Client: The target is an N-acetyltransferase domain-containing protein from the fungal group Leotiomyceta, possibly just one domain of it.

Its sequence is: MAHMSSQTWQRDDFYISTDSSSIPLQQLNELFGQEDFSWGKPLAESQLRAMMDSSVCFALFKGHPSAAAPQLVGLGRWITDHVTVVYVNDIYVNKEYRGMGLARWMLECMDDKLKMLPDLRGTIMIVEKDTPTEQLYRKHFAMEDLAAPSILLDRKGPGSTS

My starting nanobody is: EVQLLESGGGLVQAGDSLRLSCAASGRTFSIGKMGWFRQAPGKEREFVAAIYWKDGSTYYADSVKGRFTISRDNAKNTVYLQMNSLKPEDTAIYYCAARESVHGLMPSGGVEYRYWGQGTQVTVSS

Predicted complex (target, then binder):
């Protein structure tokens, strides 16, 4: 199987897990329904499961991994073939838990997993320019501008919020 | 650049209603969402309500659900906050806020709201 094993990282009162079976679907949709989750919206559960099955989800939880009831407080998501390309999407931390370095920690966990892909050609993300978030990704996730003469082209889909 | 101007604040009794308005001017074609925040003395500014410009989707803080309604008038580039069943706890300066549309493939937004009004005082007496 080309999939990487699920992995858990723990820091203080938080943990990050890539085990998609551990993510409560209702809590994931509540996260997608937050006012400041401006790039997407909640999905029907069948579509949400399809999305998760085709992704690597870095789920951020408050508490301990052995706790009976998981509390999802953030997300990072990869769309990937597990070999050659990673597209990074849906990095989010609930407002109550911002300013604690949790997004940076999630990027560190992602970097650990990227280093396990010896045939990786590239990692791609779209970010709002001239923001602290852009600087975070450049400084702590080694993201750079697309090299000339390449350009990025996109086509909006029916689910676009713009 | 977008400029925001709030109006409609005032002094009312508990149980009363008020309607706040926020008129947007400038480069309004780029607005993706608008919202209302409030700040009571000694407290942090908190989210109240938001509306997405294109599809009209609305969001509310738990503390105001069922009592407050955000709406928009596209022709006037104006959003409204209808506040019913006001409580003393709703006393605050209310700020209008806005930001541009974001790409649906961005992993996270930069600033949550880029443009802010000067605020309008709402005081609810017992």
């Amino acid at each position: 199987m080309a999939h990487m094993s699920s992995q858990t990282w723990q820091r203080d009162d938080f943990y990050i897990s890539t085990d998609s079976s551990s993510i409560p679907l209702q809590q994931l949709n509540e996260l997608f329904g937050q006012e400041d989750f401006s790039w997407g919206k909640p999905l029907a559960e069948s579509q949400l499961r399809a999305m998760m099955d085709s992704s690597v989800c870095f789920a951020l939880f408050k508490g301990h991994p052995s706790a009976a009831a998981p509390q999802l407080v953030g997300l990072g998501r990869w769309i990937t073939d597990h070999v050659t390309v990673v597209y990074v999407n849906d990095i989010y931390v609930n407002k109550e838990y911002r300013g604690m370095g949790l997004a940076r920690w999630m990027l560190e966990c992602m970097d650990d997993k990227l280093k396990m892909l010896p045939d990786l050609r590239g990692t791609i993300m779209i970010v709002e320019k001239d923001t602290p978030t852009e600087q975070l990704y450049r400084k702590h996730f080694a993201m750079e501008d697309l090299a000339a003469p390449s350009i990025l082209l996109d086509r909006k889909g029916p689910g676009s919020t713009s | 650049e977008v400029q925001l101007l709030e109006s409609g604040g005032g002094l009312v009794q508990a149980g009363d209603s008020l309607r706040l308005s926020c008129a947007a001017s400038g480069r309004t074609f780029s607005i993706g969402k608008m919202g209302w925040f409030r700040q009571a003395p000694g407290k942090e500014r908190e989210f109240v309500a938001a509306i997405y410009w294109k599809d009209g989707s609305t969001y509310y803080a738990d503390s105001v659900k069922g009592r407050f309604t955000i709406s928009r008038d596209n022709a006037k580039n104006t959003v409204y906050l209808q506040m019913n069943s006001l409580k003393p706890e709703d006393t605050a300066i209310y700020y209008c806020a806005a930001r541009e549309s974001v790409h649906g493939l961005m992993p996270s937004g930069g600033v949550e709201y880029r443009y802010w009004g000067q605020g309008t005082q709402v005081t609810v007496s017992s």

What is the site like?

Consultant: It is mostly loops, with some strand and helix residues. The starting nanobody has no reliable placement on it. All structures and outcomes here are computed, without experimental confirmation. Numbering is sequential along each chain, not an antibody scheme.

Client: What does Ser108 to Ala do in the nanobody's CDR3?

Consultant: The mutant ranks about level. It does acquire a defined pose, with Ala108 against the target's Ile91 and Tyr137, but the parent sequence, our best so far, stays.

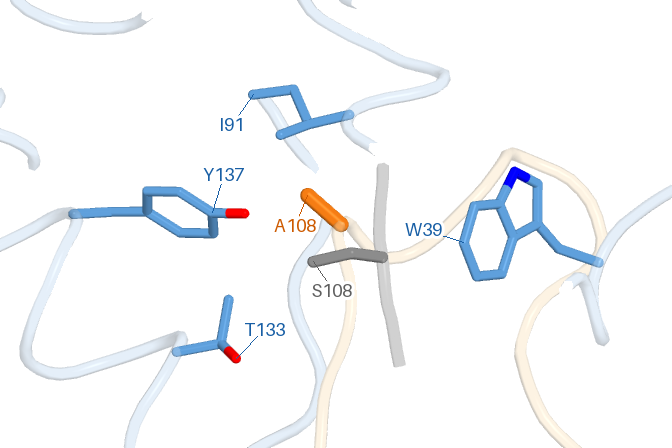
Ser108 to Ala near target Ile91 and Tyr137, with the old side chain gray, the new orange and target residues blue. Throughout, dashed lines are the polar contacts of just the one model drawn; some don't hold up in repeat predictions, and the text doesn't count them.

Client: And Tyr59 to Met in CDR2, with Val102 to Leu and Pro107 to Leu in CDR3?

Consultant: That is inferior by the score. Neither parent nor mutant settles convincingly on the target, so contacts cannot explain it.

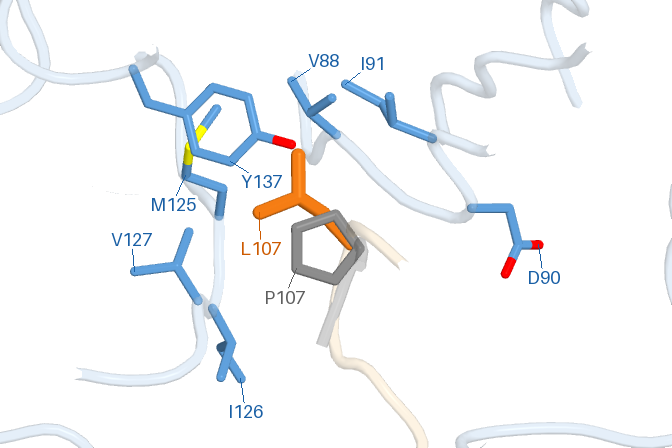
Pro107 to Leu, with target Val88, Ile91 and Ile126.

Client: What about Val102 to Ile, Pro107 to Ile and Ser108 to Ala?

Consultant: The rank hardly moves, so none is kept. A pose emerges with Ile102 against target Ser38 and Trp39, and Ala108 grazing Trp39 and Ile91. Ile107 lies among target Val88, Met125 and Tyr137, and its backbone hydrogen-bonds to that of Ile126.

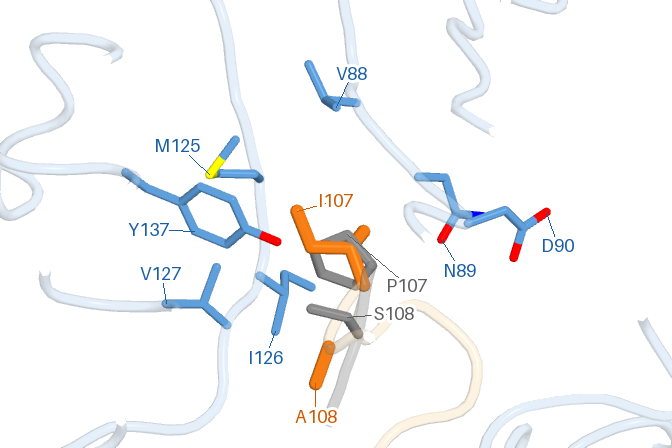
Pro107 to Ile and Ser108 to Ala, with target Val88, Met125 and Tyr137.

Client: Suppose we combine Ser57 to Asn in CDR2 with Pro107 to Ala and Gly110 to Phe in CDR3?

Consultant: This ranks higher and becomes the parent sequence. In the pose that forms, Ala107 touches target Met125 and makes backbone hydrogen bonds with Ile91 and Ile126, plausibly helped by the amide hydrogen that proline lacks. Phe110 rests against target Asp36, Tyr92 and Arg98, while Asn57 has no lasting contact. The credit cannot be divided.

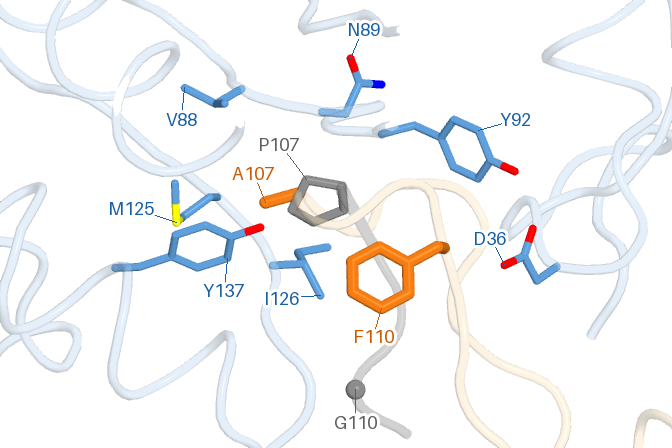
Pro107 to Ala and Gly110 to Phe, with target Asp36, Tyr92 and Ile126.

Client: How about Asp55 to Ile in CDR2 and Gly104 to Asp in CDR3?

Consultant: The pair is predicted to boost binding, and both carry forward. Neither old residue held the target steadily. Now Ile55 leans on target Thr161, and Asp104 hydrogen-bonds to the C-terminal Ser160, Thr161 and Ser162. A carboxylate suits this tail's hydroxyls and backbone amides.

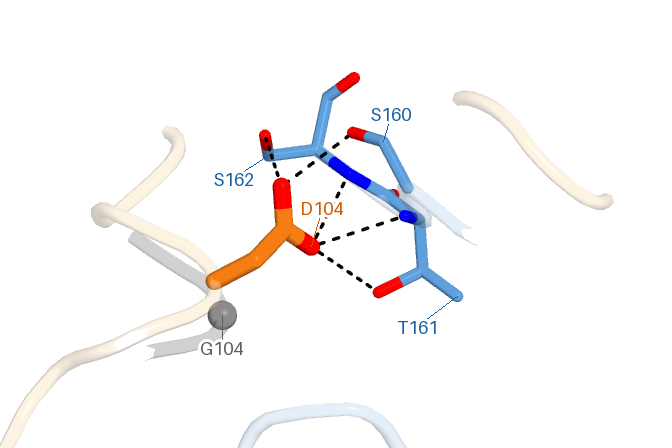
Gly104 to Asp, with target Ser160, Thr161 and Ser162.

Client: What happens with His103 to Ser, Phe110 to Ser and Val111 to Ile, all in CDR3?

Consultant: The score is essentially unchanged, and the parent stands. Ser103 loses histidine's hydrogen bond to target Asp154, Ser110 retains only Tyr92, and Ile111 keeps valine's contacts with Asp36 and Ser38. New contacts from binder residues 102, 104 and 105 may compensate.

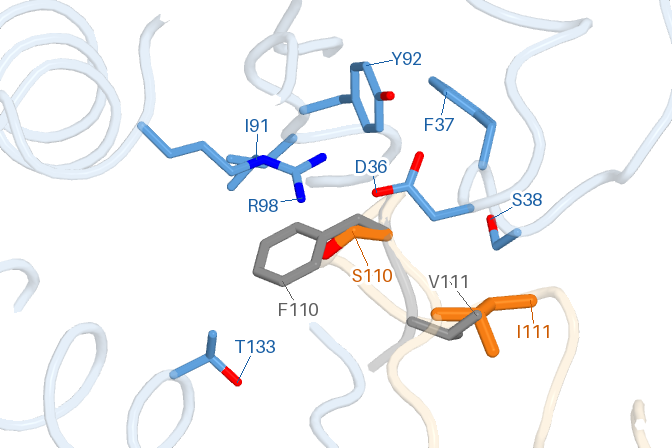
Phe110 to Ser and Val111 to Ile, with target Asp36, Ser38 and Tyr92.

Client: And Asp104 to Gly, Ala107 to Asn and Gly109 to Pro in that loop?

Consultant: The mutant ranks far lower, and its placement becomes uncertain. In the parent, Asp104 holds the target's tail, Ala107 bonds to the backbone of Asp90, Ile91 and Ile126, and Gly109 to that of Ser38 and Ile91. Any of the substitutions could be responsible.

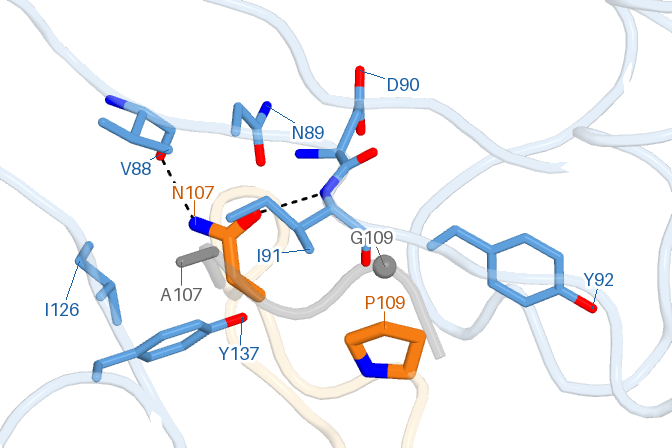
Ala107 to Asn and Gly109 to Pro, with target Asp90, Ile91 and Ile126.

Client: What does Ala107 to Tyr do alone?

Consultant: It is predicted to diminish binding sharply. Tyrosine keeps the backbone bonds to target Asp90 and Ile91, but loses Ile126, Met125 and Tyr137, meeting Trp39 instead. Binder Gly109 also lets go of target Ser38. The ring is probably too large for alanine's niche.

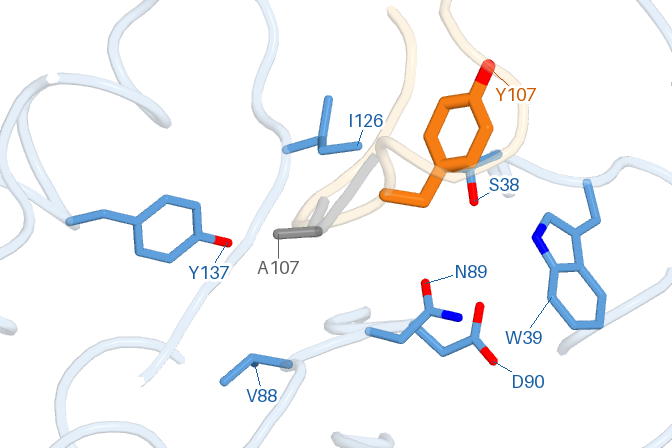
Ala107 to Tyr, with target Trp39, Asp90 and Ile126.

Client: What of Ser108 to Leu with Arg114 to Ser, later in CDR3?

Consultant: Together they are inferior by the score. Leu108 touches target Thr133 but gives up the backbone bond to Tyr137, and Ser114 cannot reproduce arginine's salt bridge with target Glu128. Either loss may matter.

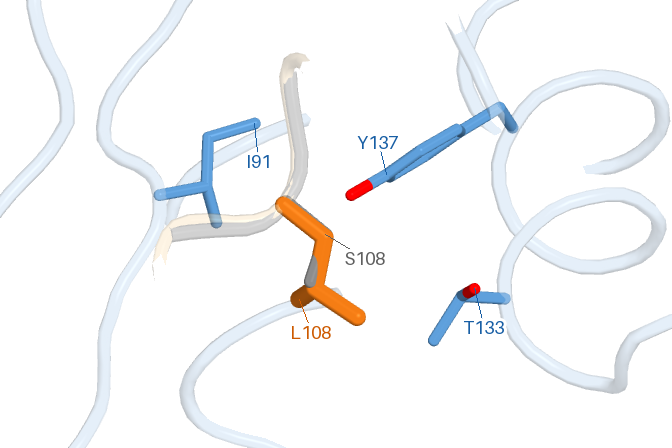
Ser108 to Leu, with target Ile91, Thr133 and Tyr137.

Client: And Arg99 to Leu with Val102 to Ile, early in CDR3?

Consultant: This falls much lower in rank. Leu99 abandons arginine's salt bridge to target Glu128, while Ile102, where valine made only faint contact, reaches Ser38 and Ser162. The lost charge pair is a plausible cause, though it is not isolated.

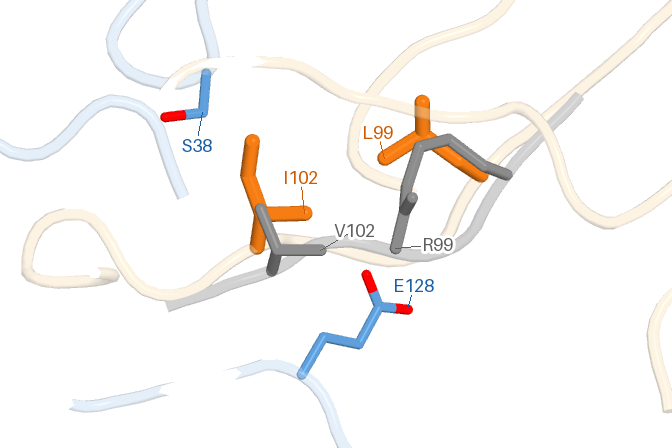
Val102 to Ile and Arg99 to Leu, with target Ser38 and Glu128.

Client: What if Asn57 goes to Ser, with Leu105 to Phe and Gly109 to Pro in CDR3?

Consultant: Predicted binding diminishes. Ser57 loses a faint touch on target Gly40, and Phe105 adds contact with Tyr87 and Ile126. Pro109 meets target Phe37, Trp39 and Tyr92 but loses the backbone bond to Ile91, while binder Val111 releases Asp36 and Ser38. Proline's rigidity may distort the loop.

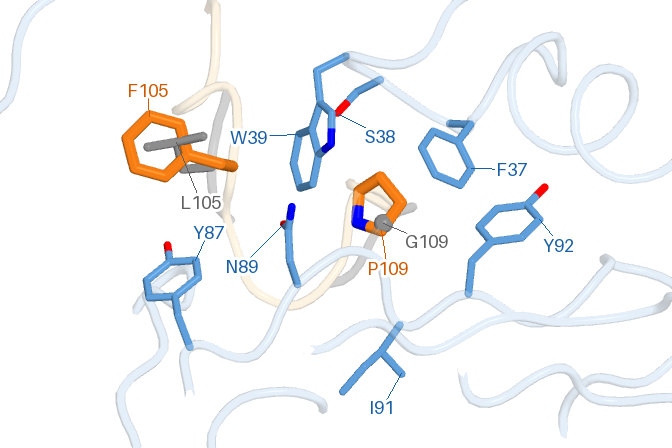
Gly109 to Pro and Leu105 to Phe, with target Trp39, Tyr87 and Tyr92.

Client: How does Lys54 to His fare in CDR2?

Consultant: It ranks much the same and is not adopted. Histidine still touches target Ser162, without lysine's hydrogen bond there or its Thr161 contact, so those seem dispensable.

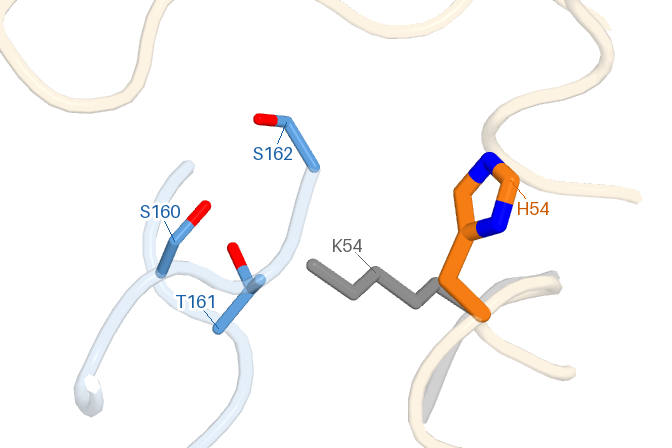
Lys54 to His, with target Thr161 and Ser162.

Client: And nearby Tyr52 to Arg?

Consultant: That is superior by the score, giving a new parent sequence. Tyrosine bonded to the backbone of target Glu35 and Phe37. Arginine bonds to the backbone of Ser38 and Gly40, and also to Thr161. Its length and multiple hydrogen-bond donors let it span loop and tail, which apparently outweighs some contacts lost elsewhere.

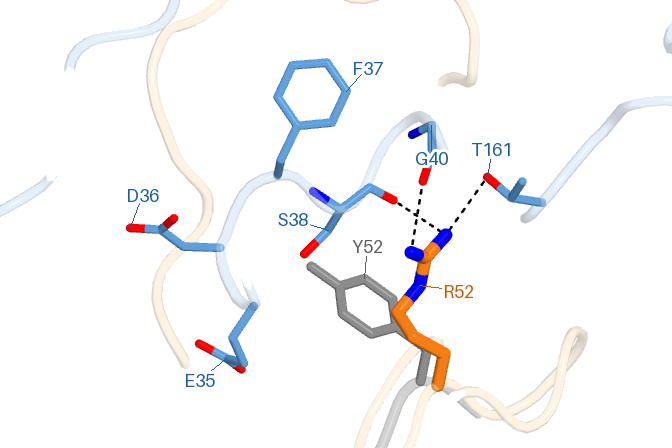
Tyr52 to Arg, with target Ser38, Gly40 and Thr161.

Client: What about Tyr59 to Gln with Val111 to Tyr?

Consultant: They rank lower. Gln59 keeps target Glu35 but trades the Gln34 contact for a bond to Gly33's backbone. Tyr111 meets target Trp39, losing valine's Ser38 contact and backbone bond with Asp36. The ring may be too bulky there.

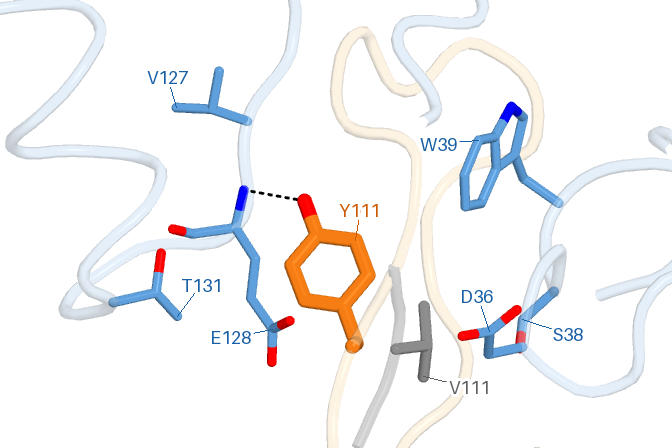
Val111 to Tyr, with target Asp36, Ser38 and Trp39.

Client: And Arg52 to Ser with Asp104 to Ser?

Consultant: This mutant is predicted to diminish binding. Ser52 makes none of arginine's contacts. Ser104 still bonds to target Ser160 and Thr161 but loses Ser162. Serine is probably too short to replace either.

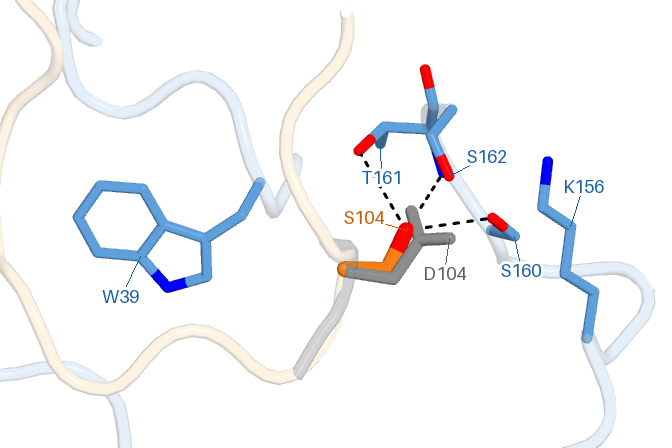
Asp104 to Ser, with target Ser160, Thr161 and Ser162.

Client: What follows from Gly109 to Gln and Val111 to Ala?

Consultant: The score shows no real change, so we keep the parent. Gln109 exchanges the backbone bond with target Ile91 for hydrogen bonds to Ser38 and contact with Trp39. Ala111 loses valine's hold and only brushes target Asp36. Gain and loss may cancel.

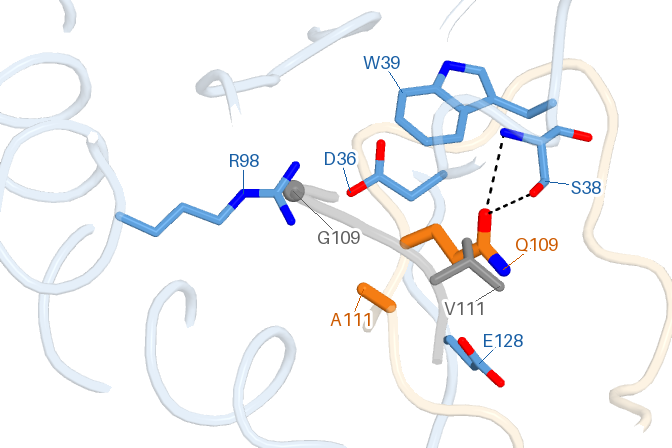
Gly109 to Gln and Val111 to Ala near target Asp36, Ser38 and Trp39, with the old binder overlaid on the new pose.

Client: How about Ser108 to Ala with Gly109 to Thr?

Consultant: The combination ranks higher and becomes the parent sequence. Ala108 settles against target Trp39, which serine only skimmed. Thr109 replaces glycine's backbone bond to target Ile91 with a hydrogen bond to Thr133, and binder Ala107 regains Tyr137. Ala108 alone was neutral in the starting sequence, but that different setting cannot establish that threonine deserves the credit.

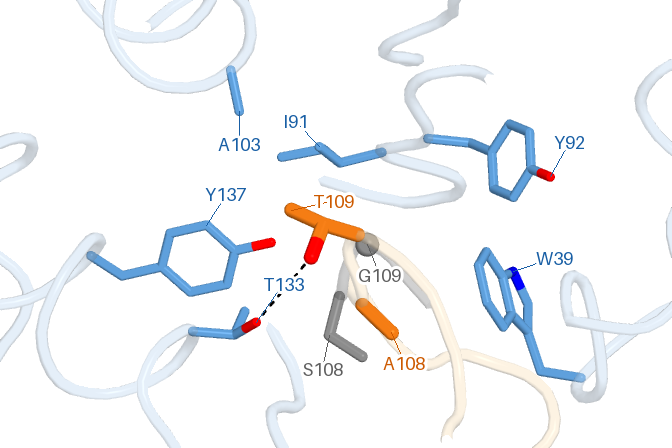
Gly109 to Thr and Ser108 to Ala, with target Trp39, Thr133 and Tyr137.

Client: And Val102 to Ile with Ala107 to Ile?

Consultant: That is markedly inferior by the score. Ile102 swaps target Trp39 and Ser162 for Ser38. Ile107 touches more of the target, including Asn89, Asp90 and Val127, but loses Met125 and the bond to Tyr137, while binder His103 and Leu105 lose packing. Crowding is plausible, yet both isoleucines appeared in an earlier neutral mutant, so the cost seems to depend on an already fitted loop.

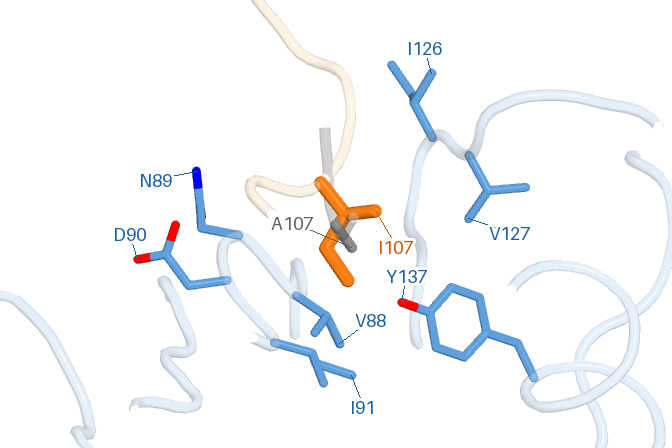
Ala107 to Ile, with target Asn89, Asp90, Val127 and Tyr137.

Client: Which design is best overall?

Consultant: The current parent, with Arg52, Ile55, Asn57, Asp104, Ala107, Ala108, Thr109 and Phe110. It ranks far higher than the start and has a confidently predicted interface.

Its sequence is: EVQLLESGGGLVQAGDSLRLSCAASGRTFSIGKMGWFRQAPGKEREFVAAIRWKIGNTYYADSVKGRFTISRDNAKNTVYLQMNSLKPEDTAIYYCAARESVHDLMAATFVEYRYWGQGTQVTVSS

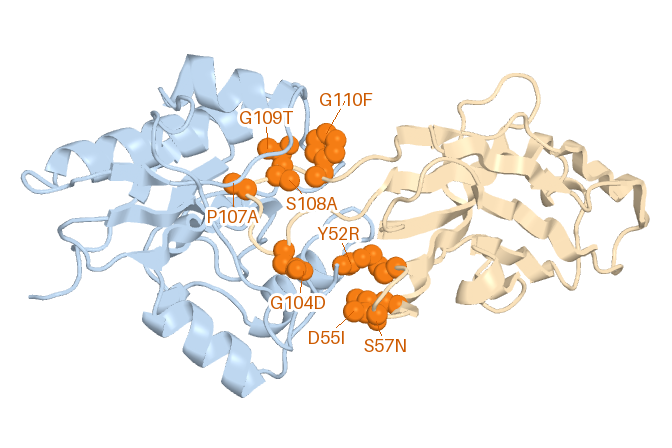
The whole final complex, target pale blue and binder pale orange, with side chains that differ from the start as orange spheres.

Client: So what does this target want from a binder?

Consultant: The predictions favor a CDR3 that fits closely and hydrogen-bonds through its backbone. Position 107 is best small: alanine fits among target Val88, Ile91, Met125 and Tyr137. Beside it, Ala108 against target Trp39 works together with a polar Thr109 reaching Thr133, and a modest aliphatic residue at 111 keeps the backbone bond to Asp36.

Around that core, they favor arginine at 52 to link target Ser38 and Gly40 with Thr161, aspartate at 104 for the tail, and arginines at 99 and 114 facing Glu128. Positions 54, 103 and 110 look more forgiving.

The clearest thing to avoid is a large ring at 107. With less certainty, since they came in combinations, the predictions also disfavor proline at 109, tyrosine at 111, isoleucine at 102 or 107 in the fitted loop, and removing those charged side chains.